# Designing a minibinder against a DUF4194 domain-containing protein

Target, from Campylobacterales: MNYDAKVATILLMKGIFYKNDNENAWLEMVEQSRGVMSDYFGVIGLTLEIDEVQGYAYLKNMEQEDDDAKPLPKLINSRELSYKVSLLCVLLRKRVVDFEMQSDSSRAIVSKEEIVQNLLLFFEEKFNEVKMQKEIEATIKKVEELGFLKKLKSSEQNYEIRSAIKAFVDAQWLGDFEEKLEAYKEHGWS

Starting minibinder, 66 residues: MMTERELIRRLGYLAAMAVAHQLGWTPSEDEDFSPDITEDELEEIFEEMDEVWEELEEIIEEKAAQ

Folding the sequences together gives this model.
């Protein structure tokens, strides 16, 4: 493995690897080193998934094809996933669908204020506002750690919704979800 | 009969359950959220989401027509 292939390998061990985060390592992985990298990860029980169109790659635990002998210890363990984190992933995935239908932009952008407003639709009105703000901020940070949000350098209040969320969250059943939520917000149902 | 607010909260809960299942992760600190479900239960979740969505849509459309 050359330097760029080693970089790509290390970045994949850390989480979701996006082309735009290191284009040289990405190109090396896709054009020259895919086979060697896939063989390496296969030795330790991991499948390398690459989406060249959307520009992301990630590792997942290998599927067992049958009930032969001994399962390998898993490097990727189950993660804790709170209700708020799961819900935010839903809302972000839906936002990507609606954004792609309305725009040719290469990046789906959302503000912290939009995230807060959308999450508050799902919680009771009697929430302690200070506690809720803290929990939403922690929720955003967790989704950043998952690799689905990236804070923009140009604004501390704006985030890019990263494309790999489409591989992890199926939006087929989300249909007109965001449009209906916006209608609900505008008319008020209390 | 559920209010539109209750329908919204139910829809959010069901969607969060589906996503947590798809991600293959389990909660450790959220006692009110338990996404360790079977594939049959996931199908029931999608069926309920469709029902909740249709009911919410009808309520929203009735109010928009007023």
């Amino acid at each position: 493995m050359n330097y760029d292939a080693k970089v790509a390998t290390i970045l994949l061990m850390k989480g979701i690897f996006y082309k735009n985060d290191n284009e040289n390592a990405w190109l090396e992985m896709v054009e020259q080193s895919r086979g060697v990298m896939s063989d390496y990860f296969g030795v330790i029980g991991l499948t390398l998934e690459i989406d060249e169109v959307q520009g992301y790659a990630y590792l997942k635990n290998m599927e067992q094809e049958d009930d032969d002998a001994k399962p390998l210890p898993k490097l990727i363990n189950s993660r804790e996933l709170s209700y708020k984190v799961s819900l935010l992933c839903v809302l972000l995935r839906k936002r990507v669908v609606d954004f792609e239908m309305q725009s040719d932009s290469s990046r789906a952008i959302v503000s912290k204020e939009e995230i807060v407003q959308n999450l508050l639709l799902f919680f009771e009105e009697k929430f302690n506002e200070v506690k809720m703000q803290k929990e939403i901020e922690a929720t955003i940070k967790k989704v950043e750690e998952l690799g689905f949000l990236k804070k923009l350098k140009s604004s501390e209040q704006n985030y890019e919704i990263r494309s790999a969320i489409k591989a992890f969250v199926d939006a087929q059943w989300l249909g007109d979800f965001e449009e209906k939520l916006e209608a609900y917000k505008e008319h008020g149902w209390s | 009969m559920m209010t539109e607010r209750e329908l919204i909260r139910r829809l959010g809960y069901l969607a969060a359950m589906a996503v947590a299942h798809q991600l293959g992760w389990t909660p450790s600190e959220d006692e009110d959220f338990s996404p360790d479900i079977t594939e049959d239960e996931l199908e029931e979740i999608f069926e309920e989401m469709d029902e909740v969505w249709e009911e919410l849509e009808e309520i929203i459309e009735e109010k928009a027509a007023q």

The site was a largely helical surface of the target, running from the S78–S82 loop past Y83, L87 and F122 to W173, F177 and Y184. The binder met it with two helices and their connecting loop. All structures and binding changes described here were computed, not measured.

## The first helix and the connecting loop

On the matter of Y13→L, A18→G and K63→E, predicted binding suffered relative to the starting design. In the binder's first helix, Y13 had rested on target Y83 and A18 on target W173, while K63, in the second helix, had no lasting contact. The candidate could not be placed reliably. Losing an aromatic ring or loosening the helix with glycine might have been responsible.

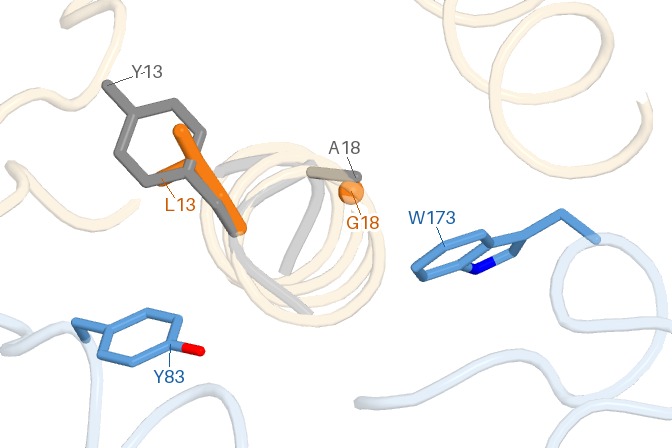
Y13→L and A18→G near target Y83 and W173, with old side chains gray, new ones orange and target residues blue. Here and below, any dashes link polar atoms that lie close in one sampled model; the description keeps to bonds found in a majority of the models.

The bottom line on A15→I, W25→D and D30→W was poorer predicted binding. Binder A15 had lain against target V90 and W173. In the loop, W25 had touched target S78, R79, L81 and L146, and D30 had hydrogen-bonded to the backbone of target Y83. No dependable binding arrangement emerged, and the three effects could not be separated.

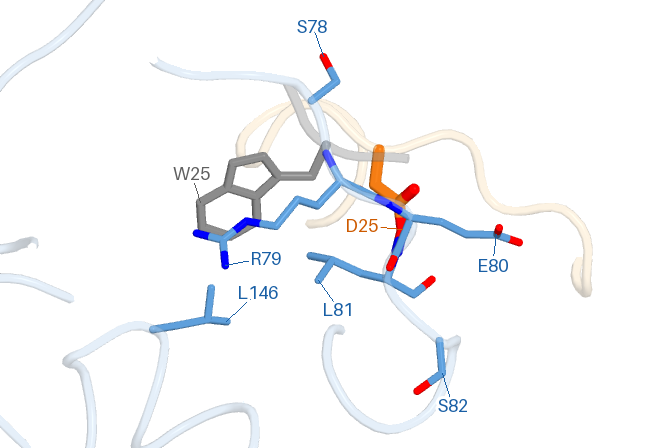
W25→D beside target S78, R79, L81 and L146.

With G12→S and F33→L, modelled engagement with the target faded sharply. Binder G12, in the first helix, had just grazed target Y83, L87 and F122, while F33, in the loop, had packed against target S82, Y83 and S86. The candidate's position was uncertain, but both substitutions altered the surface around target Y83.

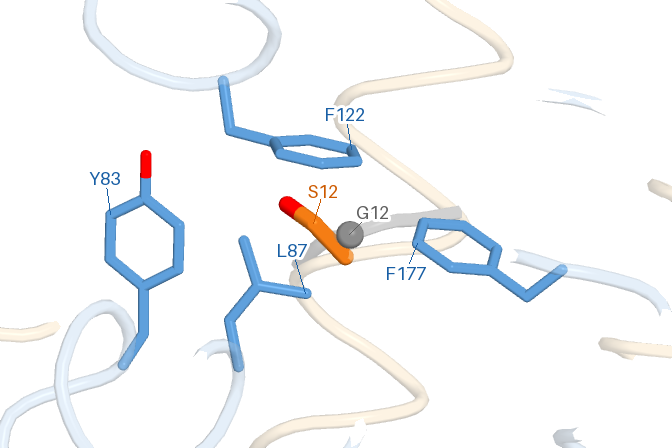
G12→S among target Y83, L87, F122 and F177.

As for F33→L alone, predicted binding suffered, again without a trustworthy model of the complex. Leucine probably could not replace the broad ring against target S82, Y83 and S86. The decline was smaller than for the pair, suggesting that G12→S had carried its own cost, perhaps by crowding a close approach of the helix.

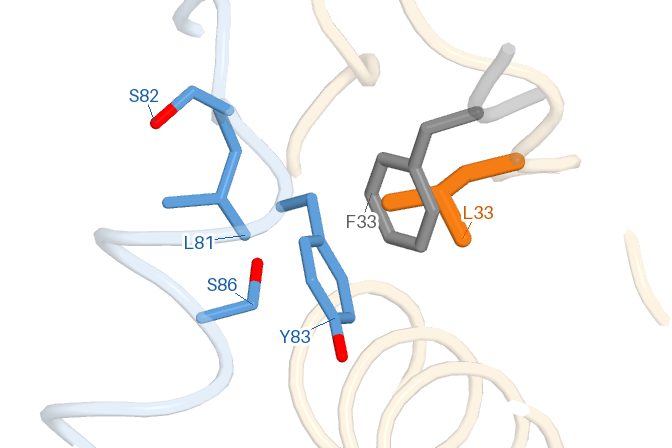
F33→L beside target L81, S82, Y83 and S86.

The net result of A15→K, A18→M and E57→K was poorer predicted binding. Both binder alanines had touched target W173, and E57, in the second helix, had formed a salt bridge with target K180. The new complex was poorly defined. Lysine at 15 would bring charge into a hydrophobic patch, and lysine at 57 would face a like charge, so either was a plausible liability.

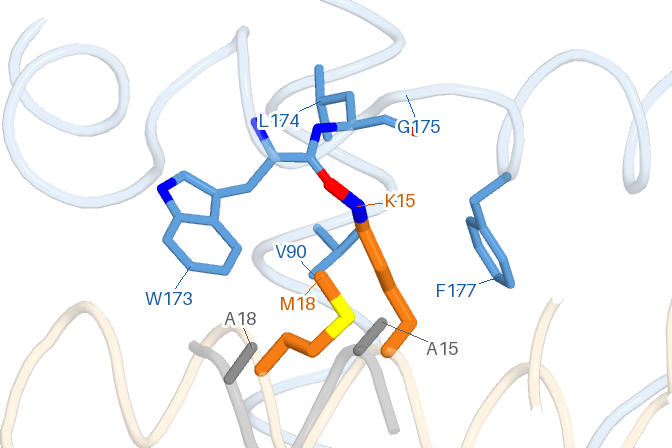
A15→K and A18→M near target V90, W173 and F177.

## The ends of the first helix and the adjoining loop

The I8→V candidate's engagement likely remained steady in the model. Binder I8 had packed against target L121, F122 and Y184, and the shorter valine kept only the two aromatic partners. Binder R5 gained contact with target W189, while R9 lost target F123. The position seemed to tolerate a smaller hydrophobic group, but the substitution was not retained.

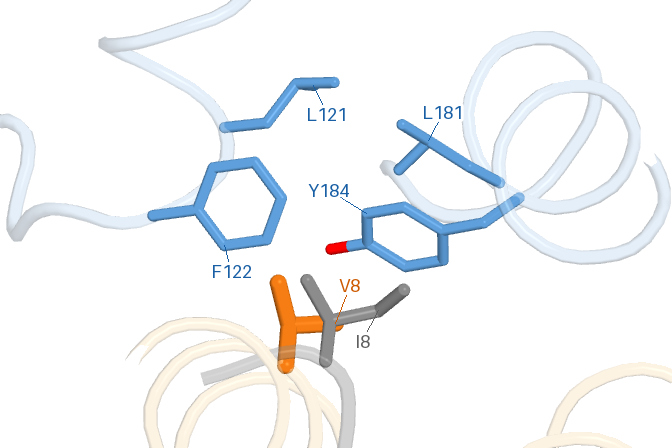
I8→V beside target L121, F122 and Y184.

On the matter of R5→K and A18→E, predicted binding suffered. Binder R5 had made a salt bridge with target E125, and A18 had sat against target W173. No reliable placement was found. Lysine preserved the positive charge, so glutamate beside the indole ring was the likelier difficulty, although neither substitution was tested alone.

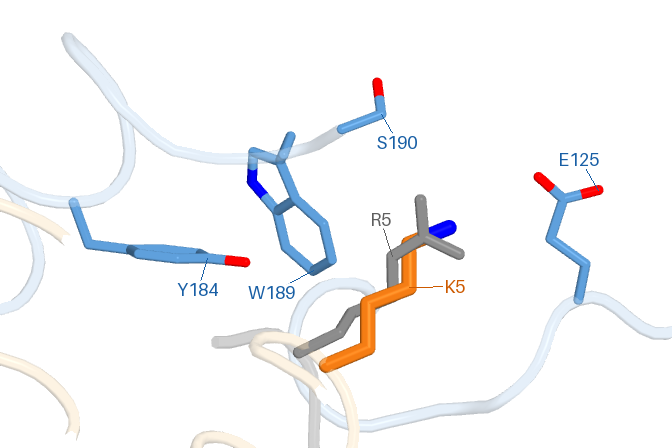
R5→K near target E125, Y184 and W189.

The bottom line on L23→F was essentially unaffected predicted binding. At the end of the binder's first helix, leucine had touched target L81 and F168, whereas phenylalanine touched F148, F168 and V169. The ring apparently traded one hydrophobic fit for another, and the starting sequence remained the best design so far.

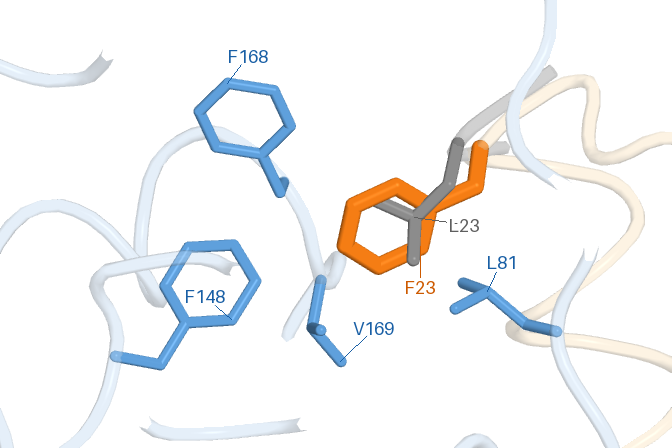
L23→F among target L81, F148, F168 and V169.

With W25→A, modelled engagement intensified greatly, and this candidate became the best design so far. The tryptophan in the binder's loop had touched target S78, R79, L81 and L146; alanine touched only L81. Lost contacts could not themselves explain the gain, but removing the bulky ring may have let the loop settle closer. Consistent with this, binder T26 now made additional hydrogen bonds to the backbone of target R79 and E80, and binder L23 reached target F148.

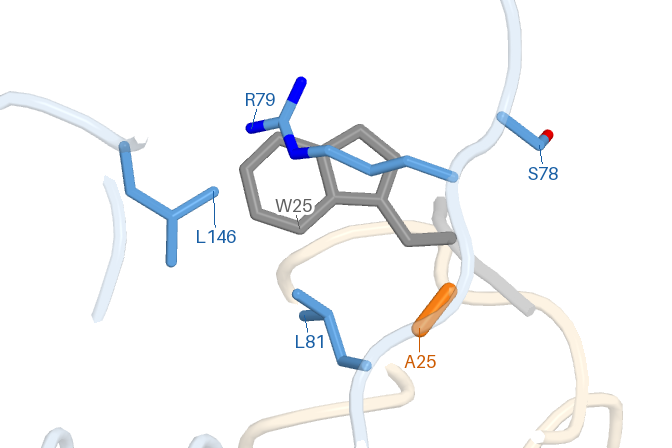
W25→A beside target S78, R79, L81 and L146.

As for L23→M and T26→K, predicted binding improved over the W25→A design, and both were carried forward. Methionine kept leucine's contacts with target L81, F148 and F168. Lysine gave up threonine's additional hydrogen bonds but lay along target S78, R79 and E80, preserving the backbone-to-backbone bond with R79. A flexible hydrophobic group at 23 or a positive charge near target E80 may have helped; their contributions were not separated.

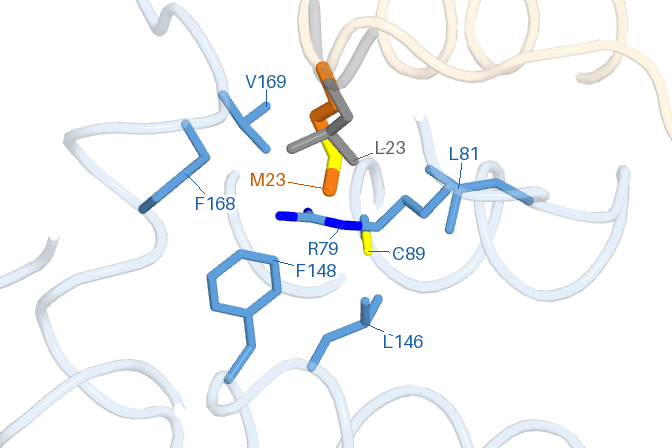
L23→M among target L81, F148, F168 and V169.

## The faces toward target Y184, Y83 and W173

The I8→M and S34→P candidate's engagement likely remained steady in the model. Binder I8 now touched target F122 and Y184, and the longer methionine added L121. In the binder's loop, S34 had made no persistent contact, and proline only brushed target L81. Binder M23 gained target C89 while R9 lost target F122. These exchanges may have balanced, and neither substitution was kept.

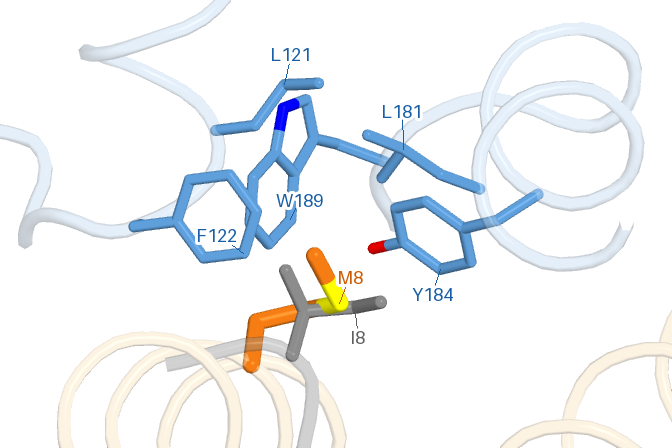
I8→M beside target L121, F122 and Y184.

On the matter of G12→L, Y13→D and K63→E, predicted binding suffered severely. Binder G12 had skimmed target Y83, L87 and F122, Y13 had rested on target Y83, and K63 had faint contact with target G188. The model could not settle on a complex. Crowding at 12 would agree with the earlier serine result, but replacing the ring at 13 with a charge could also have been costly.

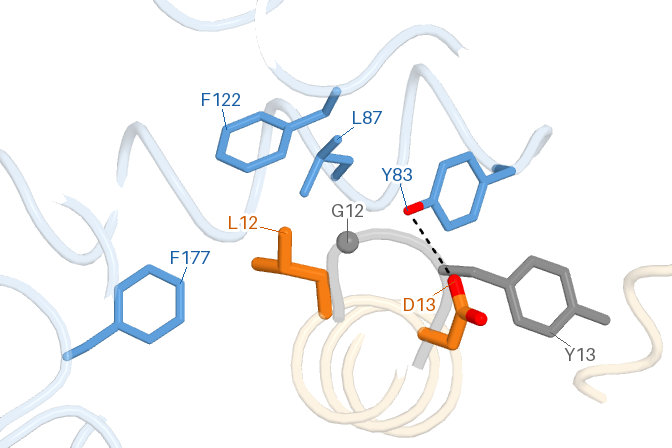
G12→L and Y13→D near target Y83, L87 and F122.

The bottom line on I8→M, Q22→N and I60→M was improved predicted binding, and this became the best design so far. Binder M8 again added target L121, and M60, in the second helix, kept isoleucine's contact with target Y184. Binder Q22 had hydrogen-bonded to the backbone of target D170, whereas the shorter asparagine only grazed D170 and F168. Elsewhere, binder F33 gained target L81, R9 lost target F122 and A15 lost target V90. Two flexible methionines may have fitted better around Y184, but the contacts gave no clear explanation, and I8→M had brought no gain when paired with S34→P.

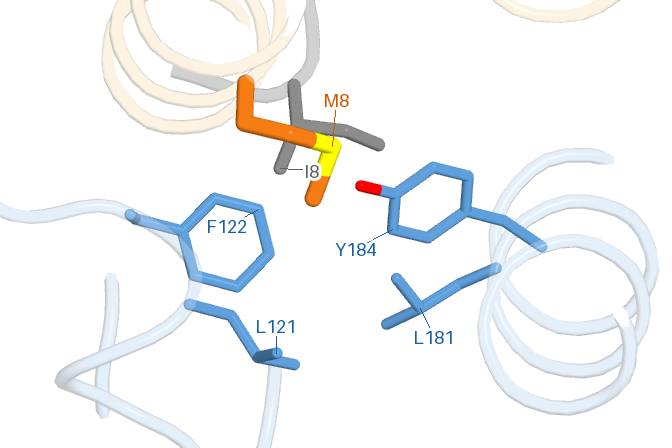
I8→M among target L121, F122, L181 and Y184.

With A15→I and A16→G, modelled engagement faded sharply. Binder A15 had touched target W173 and F177; isoleucine kept F177 but exchanged W173 for L87. Binder A16 had nestled against target Y83, S86 and L87, while glycine scarcely reached the first two. Other contacts shifted too: binder V19 exchanged target V169 for S86, and K26 lost its packing on target R79. Added bulk beside a missing methyl group may have unseated the helix.

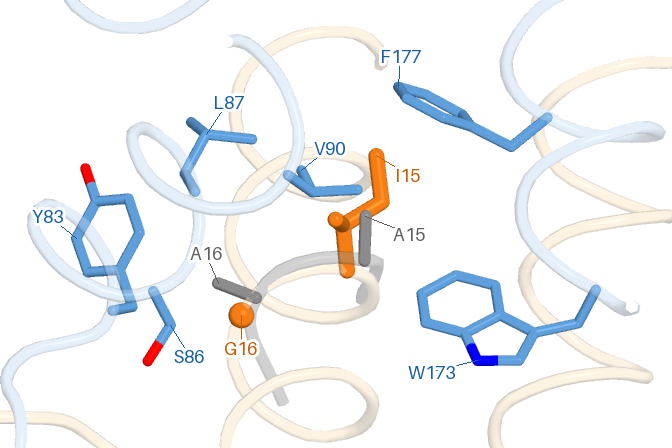
A15→I and A16→G among target Y83, S86, L87, W173 and F177.

As for A18→M and S28→F, predicted binding suffered. Methionine stayed against target W173, as alanine had. In the binder's loop, serine had touched target E80, and phenylalanine extended to L81 and S82. However, binder K26 lost its packing on target R79, and F33 lost target L81. The new ring may have displaced its neighbors, although a cost from methionine could not be excluded.

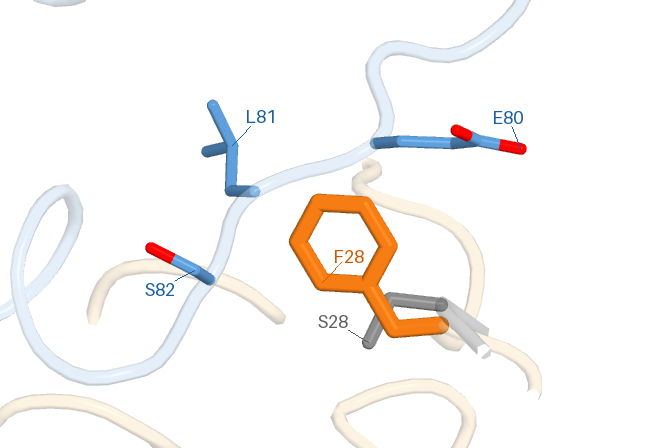
S28→F beside target E80, L81 and S82.

## What the target wants from a binder

The best design overall carried I8→M, Q22→N, L23→M, W25→A, T26→K and I60→M. It had a confidently modelled interface and was predicted to bind far better than the start.

Final sequence: MMTERELMRRLGYLAAMAVAHNMGAKPSEDEDFSPDITEDELEEIFEEMDEVWEELEEIMEEKAAQ

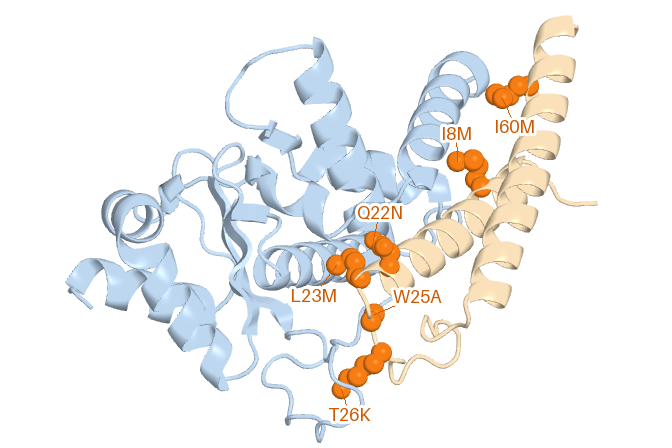
The final complex, with the target pale blue, the binder pale orange and side chains that differ from the start as orange spheres.

The predictions favored a first helix with small residues at its center: binder G12, A15, A16 and A18 faced the surface formed by target Y83, L87, W173 and F177. Every candidate that altered them scored lower in predicted binding, although always with multiple substitutions. Larger hydrophobic groups surrounded them, with binder L11, Y13 and V19 joined by F46, M49 and W53 from the second helix. Binder positions 8 and 23 accepted several hydrophobic side chains, while M60 covered target Y184 and R5 paired with target E125.

In the loop, the predictions favored alanine over tryptophan at binder position 25, the clearest single gain, along with a backbone hydrogen bond from position 26 to target R79 and an aromatic ring at 33. They argued against shrinking that ring and, more tentatively, against bulk at 12, 15 or 28, glycine at 16 or 18, and charge beside target W173. A close fit appeared to matter more than a larger side chain touching more of the target.